# Design review: a nanobody against a Terasakiella DUF2249 protein

The target was a DUF2249 domain-containing protein from Terasakiella.

Target sequence: MMSLYNENGPCDGKIPNDWNLPELSDLIKITSNCVQIDLRHQSAPTPLVATLKILDQLNSDQYFEGYYPKMPMHLFSHLQEEAWAWDVVEQNDQGIRLRIYREGHKP

Starting nanobody, numbered sequentially along the chain: QVQLVETGGGLVQPGGSLRLSCTASGFTISTYYMTWYRQAPGKQRELVAVISPDGSSTNYTDSVRGRFTISRDNTKNMVYLQMNSLKPEDTAVYYCNVNNRRSWGQGTQVTVSS

Backbone model:
Amino acid sequence: MMSLYNENGPCDGKIPNDWNLPELSDLIKITSNCVQIDLRHQSAPTPLVATLKILDQLNSDQYFEGYYPKMPMHLFSHLQEEAWAWDVVEQNDQGIRLRIYREGHKP
Amino acid sequence: QVQLVETGGGLVQPGGSLRLSCTASGFTISTYYMTWYRQAPGKQRELVAVISPDGSSTNYTDSVRGRFTISRDNTKNMVYLQMNSLKPEDTAVYYCNVNNRRSWGQGTQVTVSS
């Protein structure tokens, strides 16, 4: 079983950061240092919420790839505010695969 | 040094048009996704438009689709935002950015008021 949570998950004392979307666990794949999830069949706001929760729990050497049904326009201001960089790895009629990584740490 | 400078903002009446420009220096934009964001008073900064490196793919937030057009000229190292049918809710400071940097320029103020 792959888990998004690690022992060192983010905790800043304001709002608990517990991951509580167990129905998505079967969609998560971890290959080497890439955490991947296919969100193309999820309705708003799940793609945004899941992406942000996964990013909050990434280890320092991990990066994220998400598959979305369309460009996740509401995500990008969050990425810029939190020092995340991104690339479009794939874009076609079946969706968009977005790679998200820490600024300065392009995989 | 890397810089992105936004120009072309101003005061315009509802229904009017403005063309914003973003001039990049210190790096070449041709291999990067380029973006326009805006921030209205008291609101979070939001992505308005994004354009792929070769210009072949564009995406827009729903509130501007059909009214705004992002474009780029890689030979001049510039990005543009053509804003038509402007509405009071488009009032904001507009910023351009690139897909791998957090820092922001000064932006350019767009005010839509009668």

All structures and binding effects were computed with a model, not measured.

## Trial 1: Arg102→Asp

In the starting design, the first reference, Arg102 of CDR3 rested on target Ala83 and hydrogen-bonded through its backbone to target Glu103. With aspartate there, predicted affinity fell sharply. The model could not place the variant reliably, so repulsion between the new acid and Glu103 was only a plausible explanation.

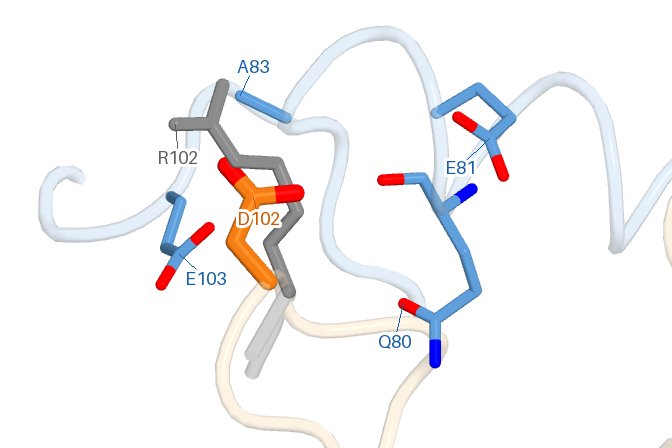
Arg102→Asp laid onto the earlier pose, with the old side chain gray, the new one orange, and target Gln80, Glu81, Ala83 and Glu103 blue. In every panel, a dashed line is a polar contact in that particular model; the description keeps to bonds found in a majority of the models.

## Trial 2: Val50→Phe

Val50 in CDR2, which touched only target Met71, became phenylalanine. The variant was a better predicted binder and became the reference. Phe50 kept Met71 and also reached target Phe76, Trp86 and Val88, probably covering a hydrophobic patch that valine was too small to span. Binder Tyr33 and Asn59 gained hydrogen bonds to the target's Val88 backbone and Gln91, respectively.

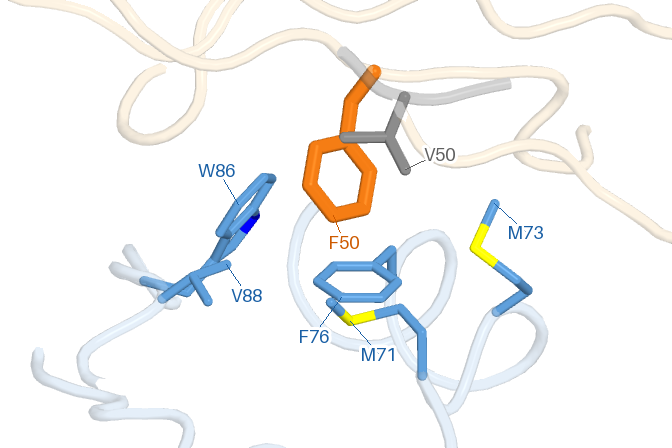
Val50→Phe with target Met71, Met73, Phe76, Trp86 and Val88.

## Trial 3: Arg102→Asp

Aspartate was tried again in the Phe50 background, where Arg102 only grazed target Gln80 and Glu103. The calculation strongly disfavored it. Asp102 sat close to Glu103, supporting the idea of charge repulsion. Binder Ser57 also lost its hydrogen bond to target Gln91, and binder Asn99 lost both its backbone pairing with target Trp86 and its bond to target Asp87.

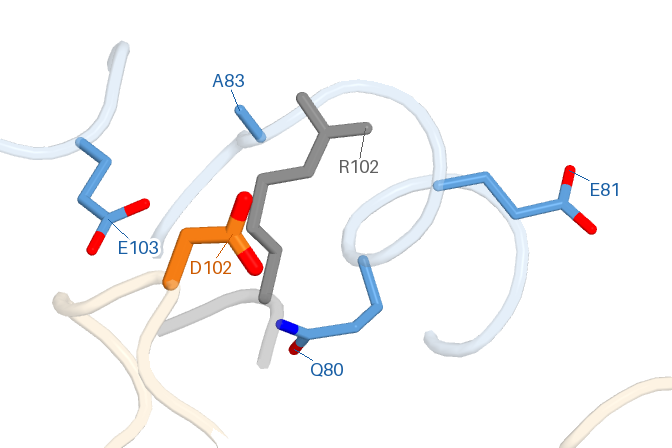
Arg102→Asp beside target Gln80, Glu81, Ala83 and Glu103.

## Trial 4: Tyr33→Arg

Tyr33 in CDR1 lay against target Trp86 and Val88 and hydrogen-bonded to the Val88 backbone. Arginine in its place made a much poorer predicted binder.

Arg33 packed against Trp86, bonded to its backbone and formed a salt bridge with target Asp87, but left Val88. The binder also lost Thr35's packing and Asn99's backbone pairing with Trp86, along with Ser57's bond to target Gln91. The salt bridge apparently could not repay the disturbance around it.

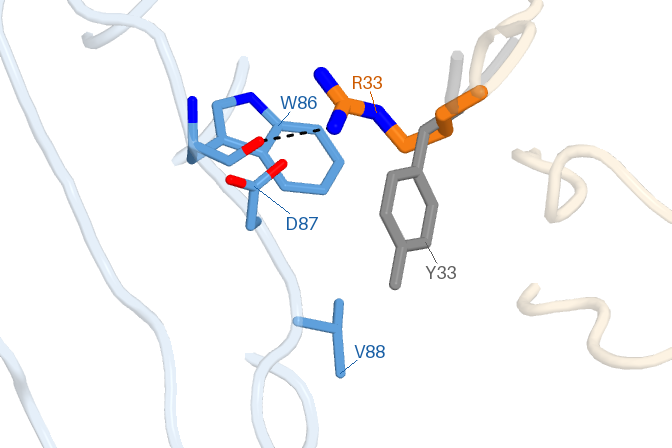
Tyr33→Arg with target Trp86, Asp87 and Val88.

## Trial 5: Ser57→Ile

Isoleucine replaced Ser57, a CDR2 residue hydrogen-bonded to target Gln91. Predicted affinity was about the same, and the reference stood.

Ile57 packed against target Val88, and binder Tyr33, Asn97 and Asn100 gained contacts with target Asp87, Gln80 and Glu103, respectively. These may have offset the loss of the Gln91 bonds from binder positions 57 and 59, and of binder Asn99's backbone pairing and Asp87 bond.

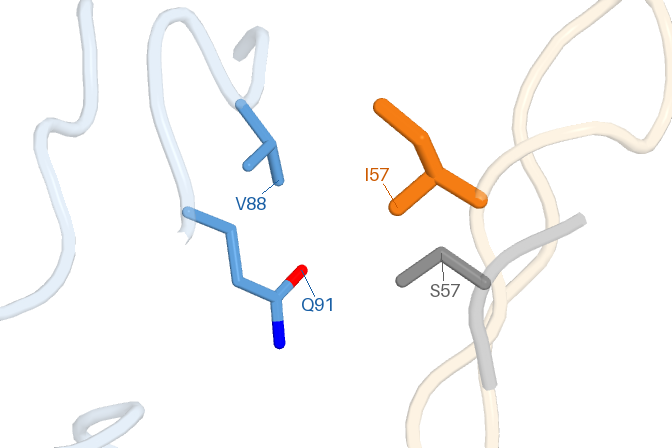
Ser57→Ile near target Val88 and Gln91.

## Trial 6: Thr35→Glu

Thr35 in CDR1, which leaned on target Trp86, was mutated to glutamate. By the model, this variant was less likely to bind. Glu35 still touched Trp86, so the contacts did not explain the decline. Partly burying a charge beside the aromatic ring may have been costly.

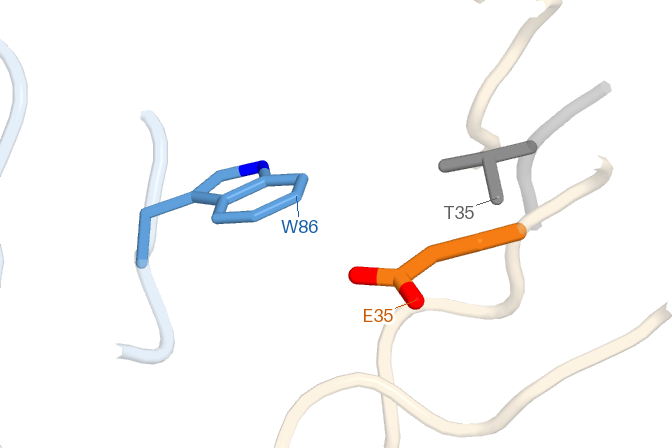
Thr35→Glu beside target Trp86.

## Trial 7: Tyr33→Val

This mutation exchanged the CDR1 tyrosine that contacted target Trp86 and Val88 for a small, branched side chain. The calculation showed no clear preference, and Tyr33 stayed.

Val33 touched only Trp86, and binder Tyr37 and Asn99 lost hydrogen bonds. New contacts may have compensated: binder Thr31 and Tyr32 bonded to target Lys106 and Glu103, respectively, and Asn99 met target Ala85.

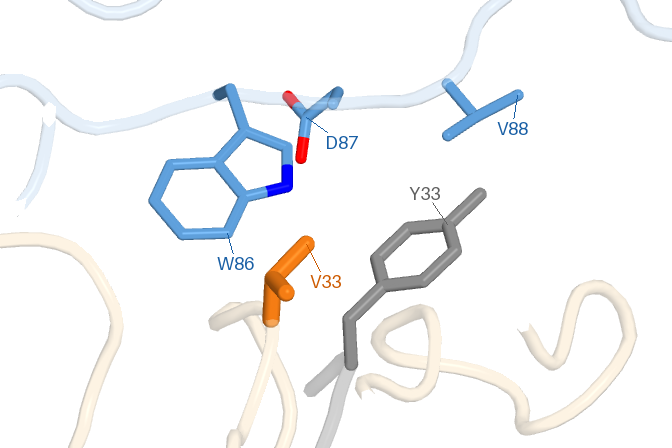
Tyr33→Val with target Trp86, Asp87 and Val88.

## Trial 8: Arg102→His

Arg102 in CDR3, still only brushing target Gln80 and Glu103, became histidine. Predicted affinity rose, and His102 joined Phe50 in the reference.

The ring settled against target Gln80, Ala83 and Glu103, hydrogen-bonding to Glu103 and the target's Trp84 backbone, although binder Tyr37 lost contact with Gln80. A compact side chain able to donate and accept hydrogen bonds seemed to fit this polar site better than a long cation.

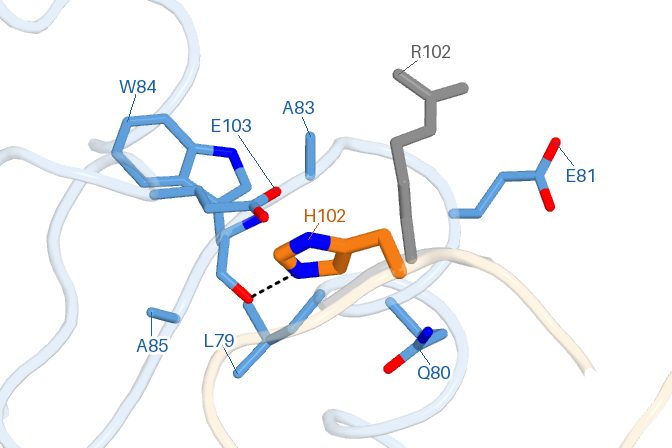
Arg102→His among target Gln80, Ala83, Trp84 and Glu103.

## Trial 9: Asn59→Gln

Asn59 in CDR2 touched target Met71 and hydrogen-bonded to target Gln91. Lengthening it to glutamine gave a poorer predicted binder. Gln59 kept Met71 and added target Met73, but neither it nor binder Ser57 bonded to Gln91. The extra methylene probably moved the amide out of position, and a new backbone bond from binder Arg45 to target Ser77 did not make up the difference.

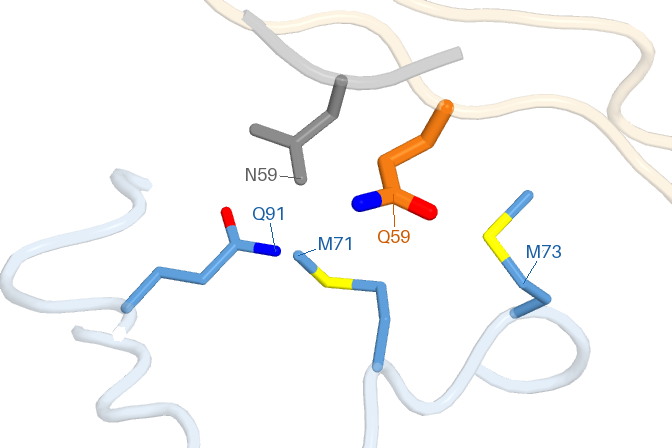
Asn59→Gln with target Met71, Met73 and Gln91.

## Trial 10: Asn99→Gln

Asn99 in CDR3 paired backbone to backbone with target Trp86, made another bond to that backbone, packed against the residue and bonded to target Asp87. Changing it to glutamine lowered predicted affinity steeply.

Gln99 kept everything except the backbone pairing. Elsewhere, binder Tyr33 and Tyr37 lost their bonds to the target's Val88 and Phe76 backbones, and Tyr37 left target Ser77. Since the pairing had disappeared without net cost in trials 5 and 7, a wider shift caused by the longer side chain was the likelier reason.

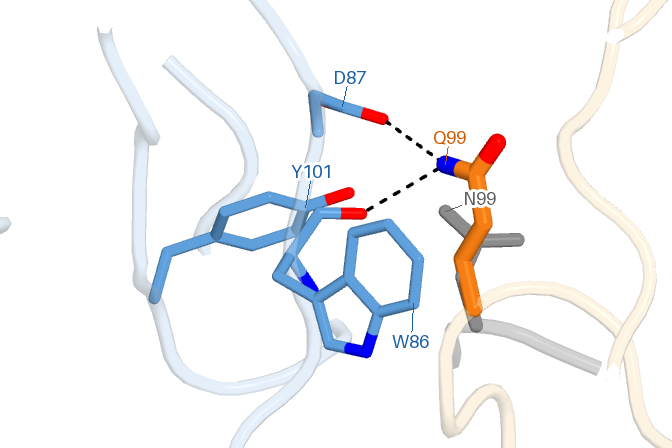
Asn99→Gln with target Trp86, Asp87 and Tyr101.

## Trial 11: His102→Lys

Lysine replaced the CDR3 histidine that engaged target Gln80, Ala83, Trp84 and Glu103. The mutation was disfavored by the calculation. Lys102 retained only Ala83 and formed no salt bridge with Glu103, suggesting that positive charge alone offered little here.

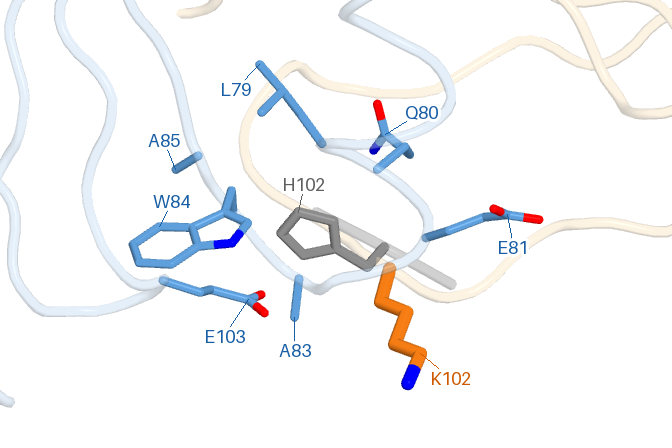
His102→Lys among target Gln80, Ala83, Trp84 and Glu103.

## Trial 12: His102→Tyr

His102, with its hydrogen bonds to target Trp84 and Glu103, was next exchanged for a larger aromatic residue. The model judged binding less likely. Tyr102 made only glancing contact with target Gln80, and binder Tyr33 lost its bond to the target's Val88 backbone. The bigger, rigid ring may not have fitted where histidine sat.

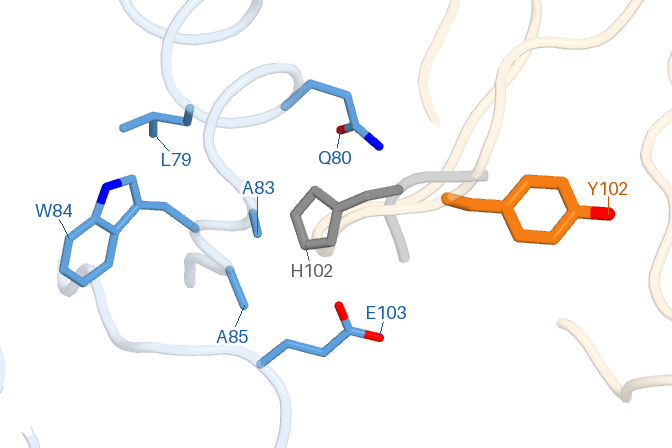
His102→Tyr with target Gln80, Ala83, Trp84 and Glu103.

## Trial 13: Tyr33→Met

Methionine took the place of Tyr33, the CDR1 ring lying on target Trp86 and Val88. The result was a far poorer predicted binder, with no dependable pose from which to read contacts. As valine had been tolerated and arginine had not, the position seemed to suit ringed or branched side chains better than long, flexible ones.

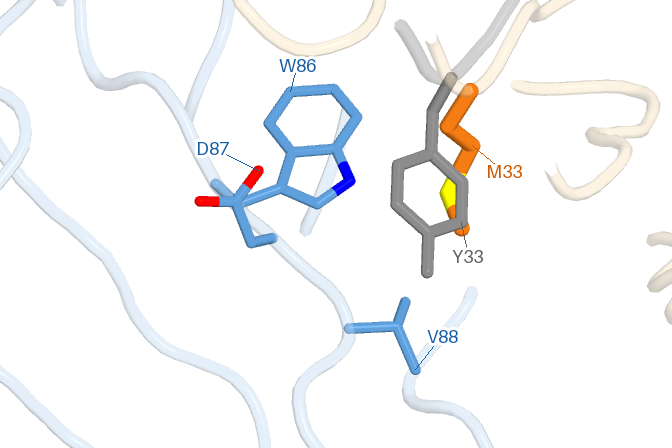
Tyr33→Met with target Trp86, Asp87 and Val88.

## Trial 14: His102→Met

Mutating His102 to methionine removed the CDR3 ring that bonded to target Trp84 and Glu103. Predicted affinity held roughly level, and histidine was retained.

Met102 scarcely reached target Gln80, but binder Tyr37, Asn100 and Arg101 gained packing against target Phe76, Ala85 and Ala83, respectively, while Arg101 lost its bond to Gln80. Histidine's hydrogen bonds thus appeared replaceable when other residues took up contacts.

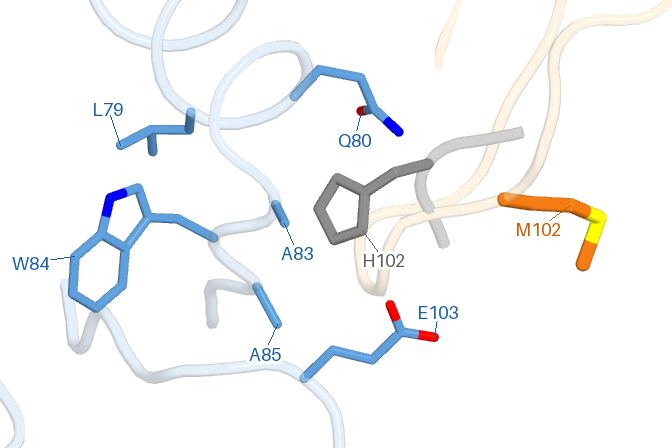
His102→Met among target Gln80, Ala83, Trp84 and Glu103.

## Trial 15: Thr35→Leu

Thr35, in CDR1 against target Trp86, became leucine. The variant was about as likely to bind, by the model, and was not carried forward. Leu35 kept the Trp86 contact; binder Tyr37 gained contacts with target Phe76 and Gln80, while binder His102 lost its packing against target Glu103. Set beside trial 6, this suggested that glutamate's charge had mattered more than its size.

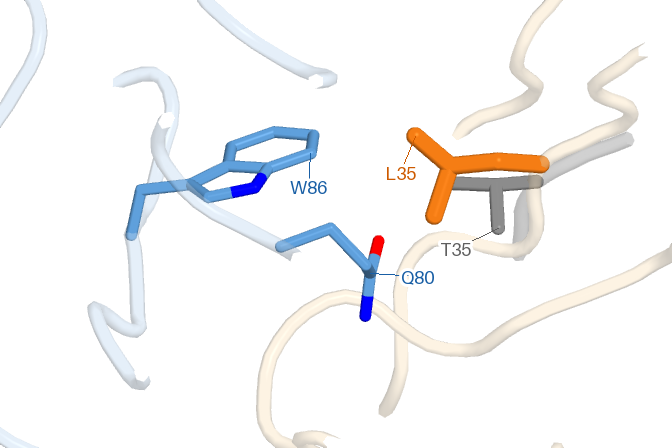
Thr35→Leu near target Gln80 and Trp86.

## Trial 16: Arg101→Gln

Arg101 in CDR3 hydrogen-bonded to target Gln80 through its backbone. Glutamine there was heavily disfavored by the calculation. The backbone bond survived, but neighboring His102 no longer packed against target Ala83 and Glu103. Arginine may have supported the loop's shape or complemented nearby acidic target residues; the contacts alone did not explain so large a drop.

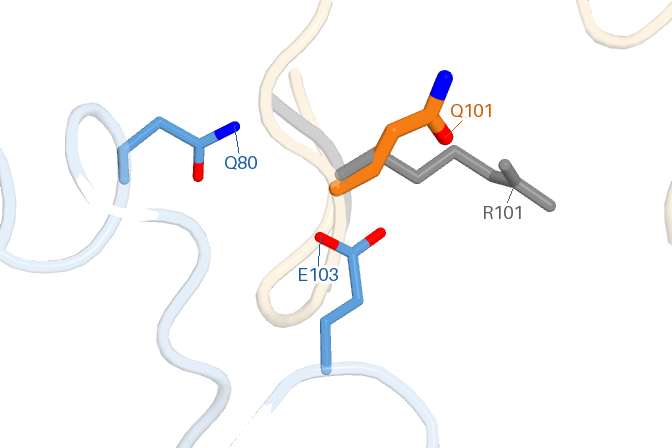
Arg101→Gln with target Gln80 and Glu103, the old binder laid onto the new pose.

## Trial 17: Asn59→Ser

Asn59, the CDR2 residue bridging target Met71 and Gln91, was shortened to serine. Predicted affinity fell a long way. Ser59 lost both partners and touched target Met73 instead, and binder Tyr33 lost its bond to the target's Val88 backbone. With glutamine also disfavored, asparagine's reach appeared best matched to this site.

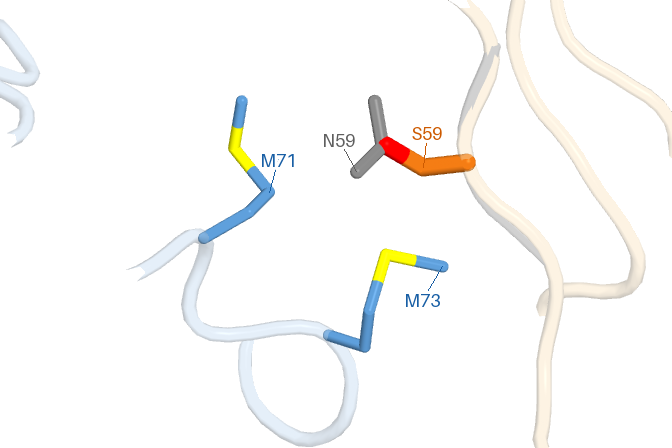
Asn59→Ser with target Met71 and Met73, the old binder laid onto the new pose.

## The final design and what the target favors

The best design carried Val50→Phe and Arg102→His. It was a better predicted binder than the starting nanobody, with a confidently modelled interface.

Final sequence: QVQLVETGGGLVQPGGSLRLSCTASGFTISTYYMTWYRQAPGKQRELVAFISPDGSSTNYTDSVRGRFTISRDNTKNMVYLQMNSLKPEDTAVYYCNVNNRHSWGQGTQVTVSS

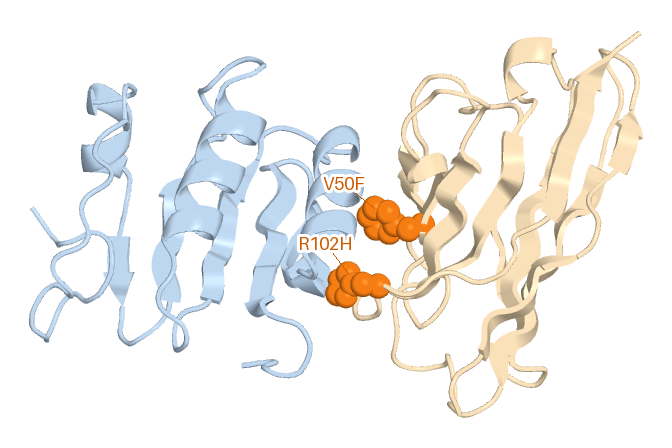
The final complex, with the target pale blue, the binder pale orange, and the Val50→Phe and Arg102→His side chains as orange spheres.

The predictions favored covering the target's hydrophobic patch of Met71, Phe76, Trp86 and Val88 with phenylalanine at binder position 50. Beside it, they accepted tyrosine or valine at 33 and uncharged threonine or leucine at 35. The binder's framework residues Tyr37, Leu47 and Trp104 contacted the target's helical stretch from Met73 to Gln80 but were never varied.

Among the binder's polar contacts, the model preferred asparagine at 99, against target Trp86 and Asp87, and at 59, against target Met71 and Gln91. It also favored arginine at 101 and histidine at 102, where methionine did about as well. Position 57 accepted serine or isoleucine.

The predictions argued against acids at binder positions 35 and 102, lysine or tyrosine in place of His102, long flexible side chains at 33, glutamine at 99 or 101, and a longer or shorter residue at 59. A new contact, even a salt bridge, did not ensure higher predicted affinity when the surrounding contacts gave way.